The target was acyl carrier protein from Bacillota.

Target sequence: MEIKEKLLTLFKEILGMDDISETSNIFDMGGSSLTIYKISEQAKERYGLKVNPIDIMTYPTLEKLCLFLEEGTKQKSDDDNITARKNLRNRRRREGV

Starting minibinder sequence: SQEEEEEAIIRLIRMAIRDLQREAEQPPGSNIEEIIELRVDLMLSILEYVDENPPYSPRFLRRVAKLFAIFIRLVLRIMREHRRRQ

Here is the predicted structure of the unmutated complex.
């Protein structure tokens, strides 16, 4: 199951809506701080996805969040993908994005 | 940028505080203790993120500490009101 399908399932369940697109902003759909936390926790518990609430706050659509996570998983490493996402954030900070 | 990430973190903390304030203004629900616990867990996850992703400016860290203190006072107020009612 792709990361996008996993996150879409969580978005639909936690927001209580079936009509969510990849470009829908979760805050426009009625999401709250607790919504962000629940998505983060369920992603970890159900799918082993390490998605922290700050990432969701920064990339609040499925499309953007999936792109961010896919960039973090492209590195070949025996480590989990925490280090790769940390390096991506550091590059983002330097480039002002 | 670091500055933009710091602002995003502050916005999330402020949102969490505002959301809890709104819930405390509603008539008492059956699960206020669970709501508080979930909000505490969110705040702890934010602090864990900050601890794991240095560096951050000293001004940002002071702002986070102040907001955390505000959050604690809010939780204590809600808990006192809950006990007075039952």
């Amino acid at each position: 199951m792709e990361i996008k399908e996993k996150l879409l399932t969580l978005f639909k369940e936690i927001l209580g809506m079936d009509d969510i697109s990849e470009t829908s902003n979760i805050f426009d759909m009625g999401g709250s701080s607790l919504t962000i936390y629940k998505i983060s926790e369920q992603a970890k518990e159900r799918y082993g996805l390490k998605v922290n609430p700050i990432d969701i706050m920064t990339y609040p659509t499925l499309e953007k969040l999936c792109l961010f996570l896919e960039e973090g998983t492209k590195q070949k490493s025996d480590d989990d993908n925490i280090t790769a996402r940390k390096n991506l954030r550091n590059r983002r900070r330097r480039e002002g994005v | 940028s670091q500055e933009e990430e710091e602002e995003a973190i502050i916005r999330l903390i402020r949102m969490a505080i505002r959301d809890l304030q709104r819930e405390a203004e509603q008539p008492p629900g059956s699960n206020i203790e669970e709501i508080i616990e979930l909000r505490v867990d969110l705040m702890l996850s934010i602090l864990e993120y900050v601890d794991e992703n240095p560096p951050y400016s000293p001004r940002f860290l002071r702002r986070v500490a102040k907001l955390f203190a505000i959050f604690i006072r809010l939780v204590l107020r809600i808990m006192r009101e809950h006990r007075r009612r039952q």

Every structure and binding outcome described here was predicted by computation, and none was measured.

## Variant 1: Q2N

Binding-wise, the Q2N variant was predicted to be essentially unchanged from the template, meaning the best design so far. Gln2, at the start of binder helix 1, had rested against target Arg93, which the shorter asparagine only grazed. The binder also lost the hydrogen bonds from Asn53 and Tyr56 to that arginine, and the packing of Tyr49 on target Arg89. These contacts appeared to be dispensable, and the template stayed as it was.

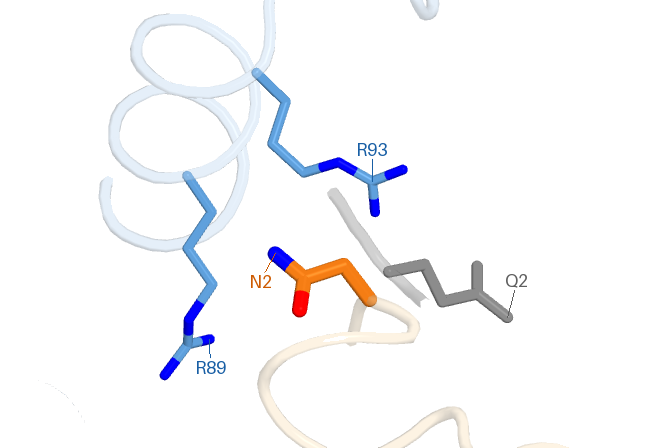
Q2N beside target Arg89 and Arg93, with the old side chain in gray, the new one in orange and target residues in blue. Dashes in these pictures mark polar contacts in a single prediction; the text follows the consensus of the predictions, so the two can differ.

## Variant 2: L42Y

Swapping in L42Y left the binder a far weaker predicted partner for the target. Leu42, in binder helix 2, had nestled against target Ser33, Tyr37 and Pro53. With tyrosine there, no reliable bound arrangement emerged. A branched aliphatic side chain suited this largely nonpolar patch, and a longer, rigid ring probably could not fit. The mutation was dropped.

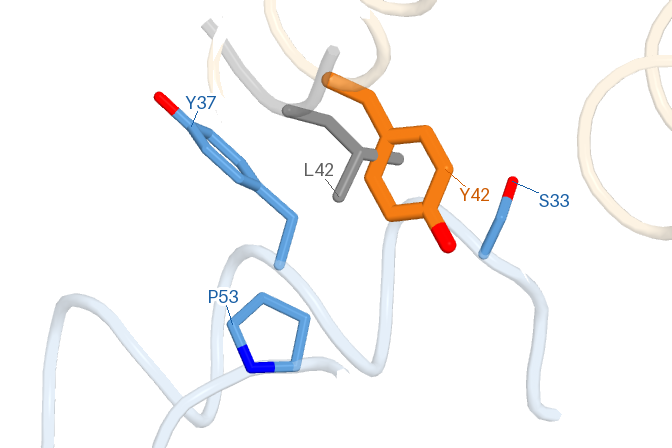
L42Y with target Ser33, Tyr37 and Pro53.

## Variant 3: Y49P

The binder with Y49P was a weaker hit than the template in the prediction. Tyr49, further along binder helix 2, had lain against target Asn52, Ile54 and Arg89 and hydrogen-bonded to the arginine. The proline variant could not be placed on the target with confidence and was set aside. Proline removes the ring and also lacks the backbone NH that a helix needs, so either could have been responsible.

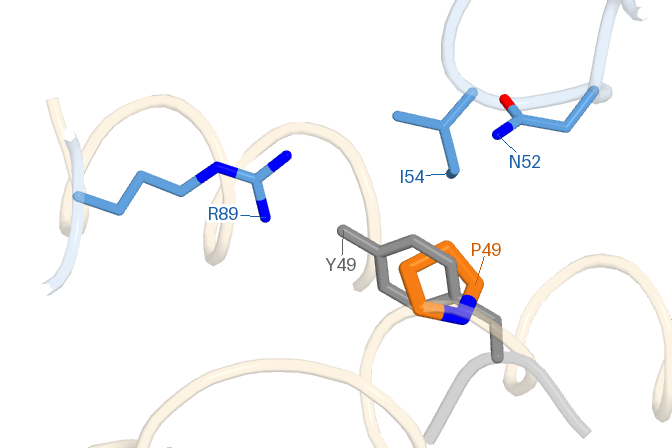
Y49P with target Asn52, Ile54 and Arg89.

## Variant 4: Y49L

Next to the template, the Y49L variant was predicted to bind the target worse. Leucine is hydrophobic and comfortable in a helix, yet the binding geometry again became uncertain. Helix disruption alone therefore seemed unlikely to explain the sensitivity of binder position 49, which probably needed the tyrosine's broad ring, its hydroxyl or both. Tyr49 stayed in the template.

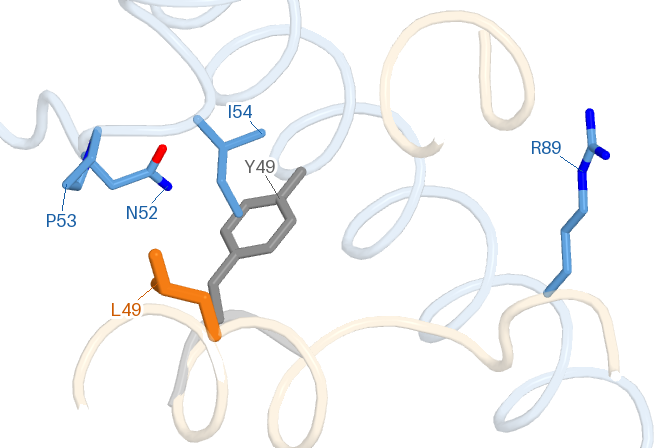
Y49L with target Asn52, Pro53, Ile54 and Arg89.

## Variant 5: E4Q and L42S

Per the model, E4Q together with L42S probably lowered affinity for the target. Glu4, in binder helix 1, had made no lasting target contact, whereas Leu42 had sat against target Ser33, Tyr37 and Pro53. The variant yielded no dependable complex. A small, polar serine leaving that patch unfilled was the likelier cause, although the mutations were not tested apart. Neither was kept.

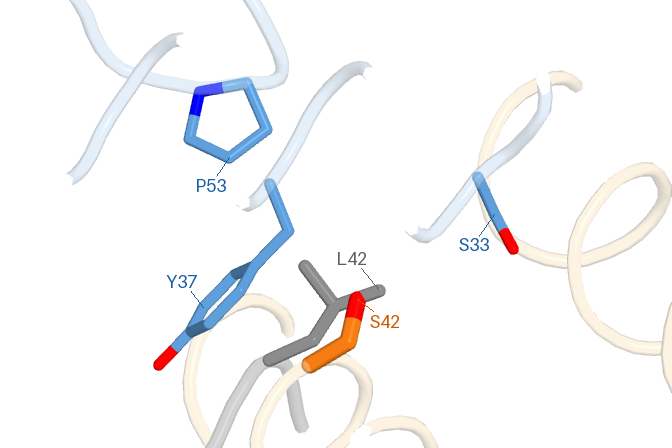
L42S with target Ser33, Tyr37 and Pro53.

## Variant 6: D19M

The D19M variant's modelled grip on the target was far looser than the template's. Asp19, in binder helix 1, had hydrogen-bonded to both the backbone and the side chain of target Ser33. A carboxylate is well suited to accepting bonds from a backbone NH and a hydroxyl, and methionine is a poor substitute. That loss plausibly explained why no convincing binding mode was found. The aspartate was retained.

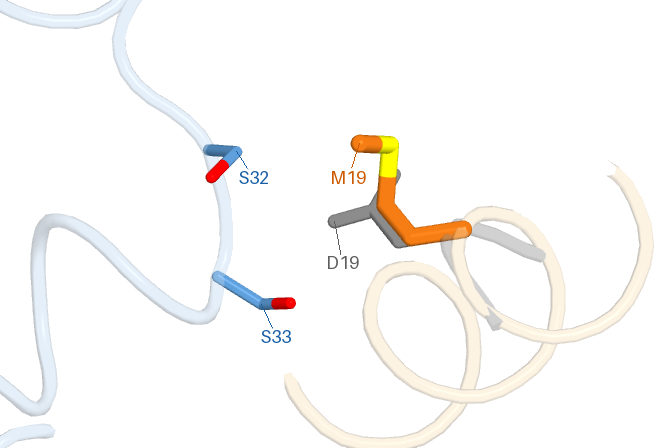
D19M laid onto the template's pose, with target Ser32 and Ser33.

## Variant 7: D19W

Binding-wise, the D19W variant was predicted to be severely impaired. Tryptophan offered a large surface but could not accept hydrogen bonds from target Ser33 as aspartate had, and its placement on the target was unresolved. A flexible chain and a bulky ring had now both fared badly at binder position 19, suggesting that the site called for a compact polar acceptor. The template was unchanged.

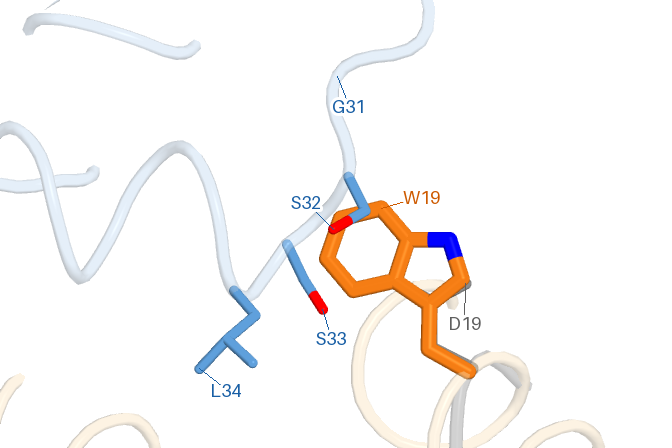
D19W laid onto the template's pose, with target Gly31, Ser32, Ser33 and Leu34.

## Variant 8: S45P

Swapping in S45P made for a weaker binder in the prediction. Ser45 had only brushed target Tyr37 and Pro53, so there was little direct contact to lose, yet the variant had no trustworthy bound structure. The position lay within binder helix 2, between Leu42 and Tyr49, where proline may have distorted the backbone that presented both side chains. It was not carried forward.

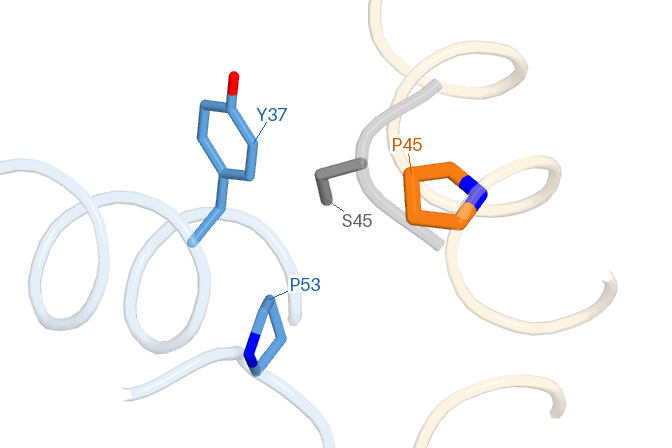
S45P with target Tyr37 and Pro53.

## Variant 9: L12N and M15H

The binder with L12N and M15H was a far weaker predicted hit than the template. In binder helix 1, Leu12 had packed against target Pro53 and Met57, and Met15 against target Phe27, Ser33 and Met57. No well-defined complex remained after the change. Polar side chains were presumably a poor match for this greasy surface, though the damage could not be divided between them. Both mutations were discarded.

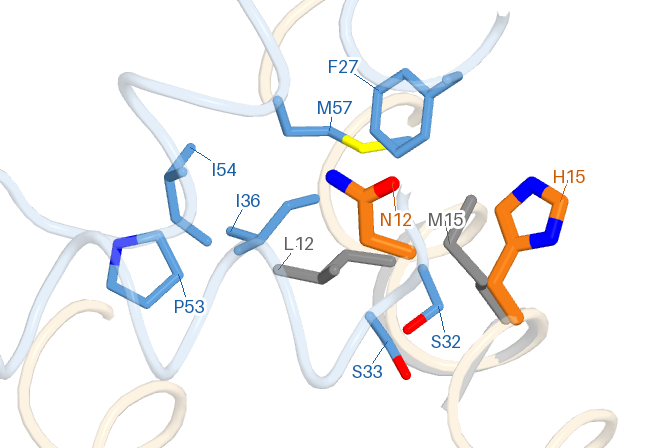
L12N and M15H laid onto the template's pose, with target Phe27, Ser32, Ser33, Ile36, Pro53, Ile54 and Met57.

## Variant 10: Q2N and Y56F

Next to the template, the variant with Q2N and Y56F was expected to bind about equally well. Binder Asn2 again only grazed target Arg93. In the binder loop, Phe56 lacked the tyrosine's hydroxyl and no longer engaged that arginine, which also lost its salt bridge with binder Glu5 and its bond with Asn53. Meanwhile, binder Ala8 gained packing on target Met57, and Leu12 on target Ser33. Either the gains offset the losses or the Arg93 contacts contributed little. The template stood.

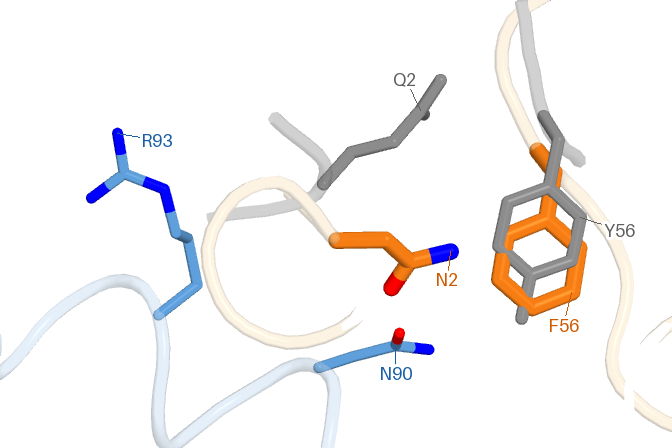
Q2N and Y56F with target Asn90 and Arg93.

## Variant 11: S45M and Y49F

Per the model, S45M together with Y49F probably boosted affinity for the target. In binder helix 2, Met45 packed against target Pro53, which serine had scarcely reached. Phe49 gave up the hydrogen bond to target Arg89 but kept the packing on Asn52, Ile54 and Arg89. Read alongside Y49L and Y49P, this suggested that the ring mattered more than the hydroxyl. Added nonpolar contact could explain the gain, but neither mutation was tested alone. The pair became the new template.

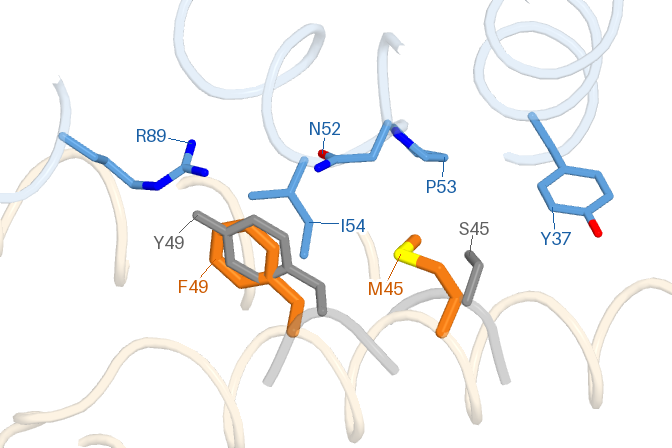
Y49F and S45M with target Tyr37, Asn52, Pro53, Ile54 and Arg89.

## Variant 12: N53D

The N53D variant's predicted grip on the target was looser than before. Asn53, in the loop after binder helix 2, had formed a backbone hydrogen bond with target Arg93. Asp53 held no stable contact, despite bringing a negative charge near basic target residues, and binder Phe49 came away from target Asn52. The same backbone bond had vanished harmlessly in earlier variants, so the disturbance at Phe49 may have mattered more. The mutation was rejected.

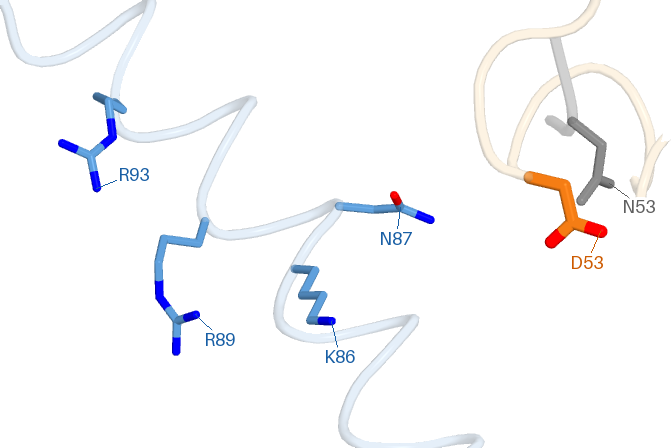
N53D with target Lys86, Asn87, Arg89 and Arg93.

## Variant 13: L42W

Binding-wise, the L42W variant was greatly impaired in the prediction. Leucine's packing against target Ser33, Tyr37 and Pro53 gave way to a complex that could not be modelled reliably. Tryptophan, like tyrosine, was probably too bulky. Together with the serine variant, this pointed to a need for a medium-sized hydrophobic side chain at binder position 42. Leucine stayed.

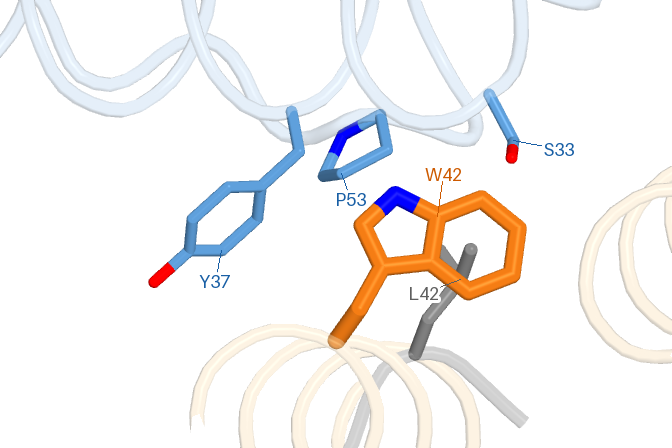
L42W with target Ser33, Tyr37 and Pro53.

## Variant 14: A8Q

Swapping in A8Q gave a stronger predicted binder of the target. In the current template, Ala8 of binder helix 1 had packed against target Met57 and Thr58, whereas glutamine made only glancing contact with Met57. The contacts therefore did not explain the improvement. A8Q was carried into the template.

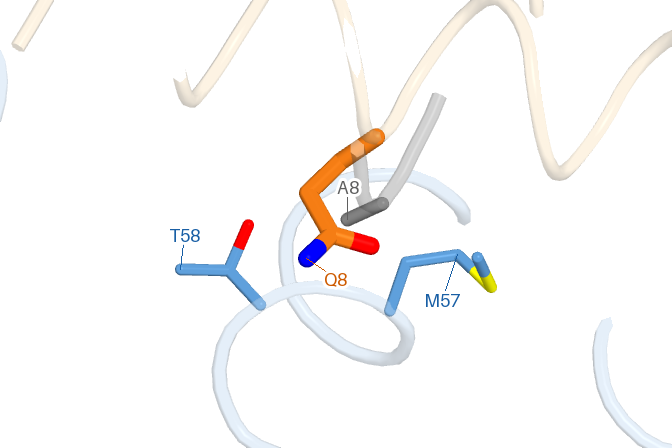
A8Q with target Met57 and Thr58.

## Variant 15: L38Q

The binder with L38Q was modelled as a stronger hit than the template. At position 38 of binder helix 2, leucine and glutamine both leaned on target Leu34 and Tyr37, so the contacts gave no clear reason. Glutamine may have suited a partly exposed site, packing through its methylene groups while leaving its amide to the water. The mutation was kept.

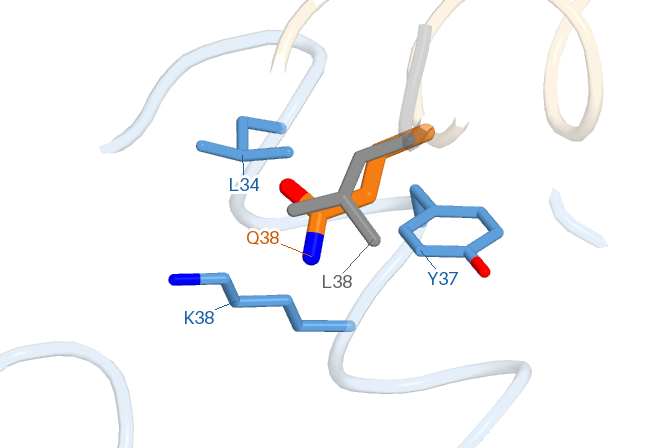
L38Q with target Leu34, Tyr37 and Lys38.

## Variant 16: L12W and I46M

Next to the template, the variant with L12W and I46M was predicted to bind far worse. Binder Trp12 kept leucine's contacts with target Pro53 and Met57, added Ser33 and Ile54, and hydrogen-bonded to the Ser33 backbone. In helix 2, Ile46 had skimmed target Ile54, while Met46 skimmed Ser33.

The whole binder shifted. Its Met15 reached target Ile36 and its Leu42 reached target Leu34, but Gln38 and Asp41 left target Tyr37, and Glu5 lost its salt bridge to target Arg93. The large indole may have levered the binder out of place, although I46M could have contributed. Despite the new contacts, both mutations were dropped.

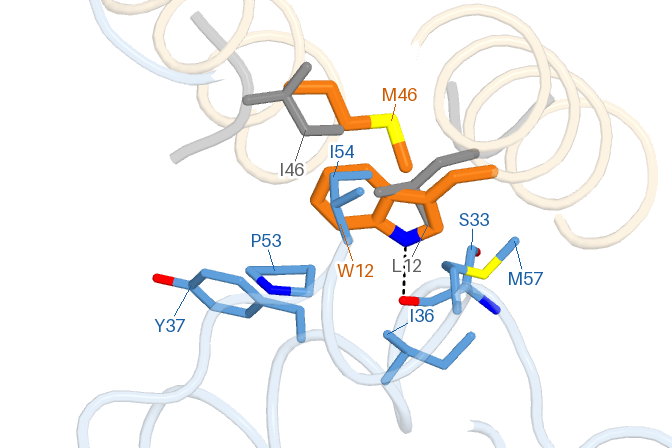
L12W and I46M with target Ser33, Ile36, Tyr37, Pro53, Ile54 and Met57.

## Variant 17: A24G and P54G

Per the model, A24G together with P54G probably did little to alter affinity. Position 24 in binder helix 1 made no persistent target contact as either residue. In the binder loop, Pro54 had lightly touched target Arg93 and Gly54 did not, while Tyr56 lost its bond and packing with that arginine. Once more, the loop's hold on Arg93 seemed expendable. The template was left alone.

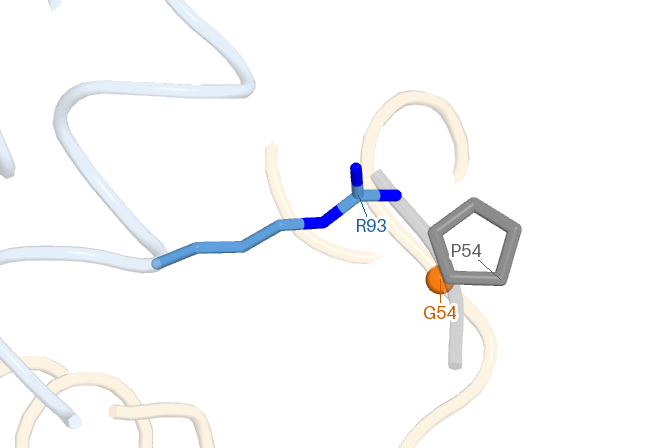
P54G with target Arg93.

## Variant 18: R39L

The R39L variant's computed grip on the target was tighter than before. Arg39, in binder helix 2, had lain against target Leu34, and leucine did likewise without bringing a charge to that hydrophobic side chain. Binder Ile35 also came onto Leu34 as Gln38 left it, and Pro55 gained a backbone hydrogen bond with target Arg93. A better nonpolar match around Leu34 was a plausible reason for the gain. The mutation was kept.

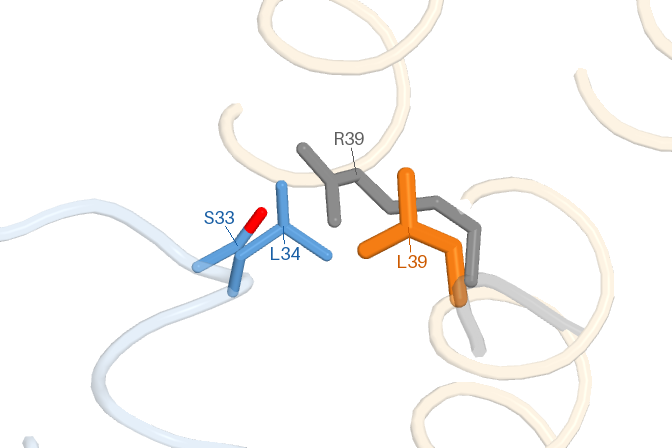
R39L with target Ser33 and Leu34.

## The final design

The best design was variant 18, carrying A8Q, L38Q, R39L, S45M and Y49F. It was predicted to bind far better than the starting design, with a confidently modelled interface.

Final sequence: SQEEEEEQIIRLIRMAIRDLQREAEQPPGSNIEEIIEQLVDLMLMILEFVDENPPYSPRFLRRVAKLFAIFIRLVLRIMREHRRRQ

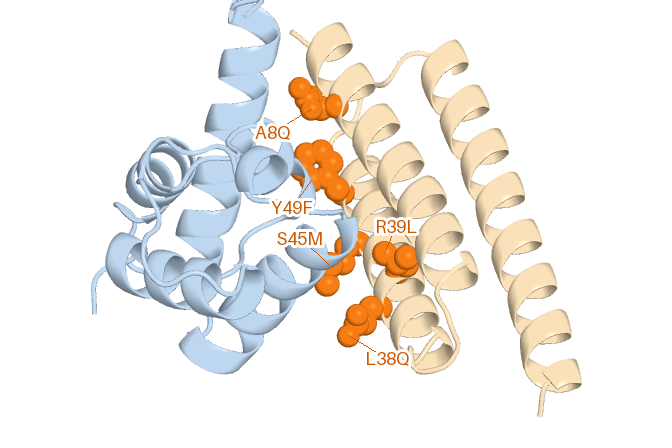
The final complex, with the target in pale blue, the binder in pale orange and side chains that differ from the start as orange spheres.

## What the target wanted

The predictions favored a hydrophobic face of well-fitted side chains, anchored by binder Asp19 hydrogen-bonding to target Ser33. On binder helix 1, Leu12 and Met15 covered target Phe27, Pro53 and Met57, although they were only ever changed in paired mutations. On helix 2, the preference was for leucine at 42 against target Ser33, Tyr37 and Pro53, and for an aromatic ring at 49 against target Asn52, Ile54 and Arg89. Methionine at 45 was favored in combination with Phe49.

Around target Leu34, the predictions preferred leucine to arginine at binder position 39. They also favored glutamine at 8 and 38, for reasons the contacts left unclear. Contacts with target Arg93 often came and went with little predicted effect, though the loop did better with Asn53 than with aspartate.

The changes to avoid, on these predictions, were large rings at binder position 42, hydrophobic replacements for Asp19, leucine at 49 and proline within helix 2. Variants that put polar residues at 12 and 15 or at 42 were also disfavored, as was the one with tryptophan at 12, whose extra contacts came with a displaced binder.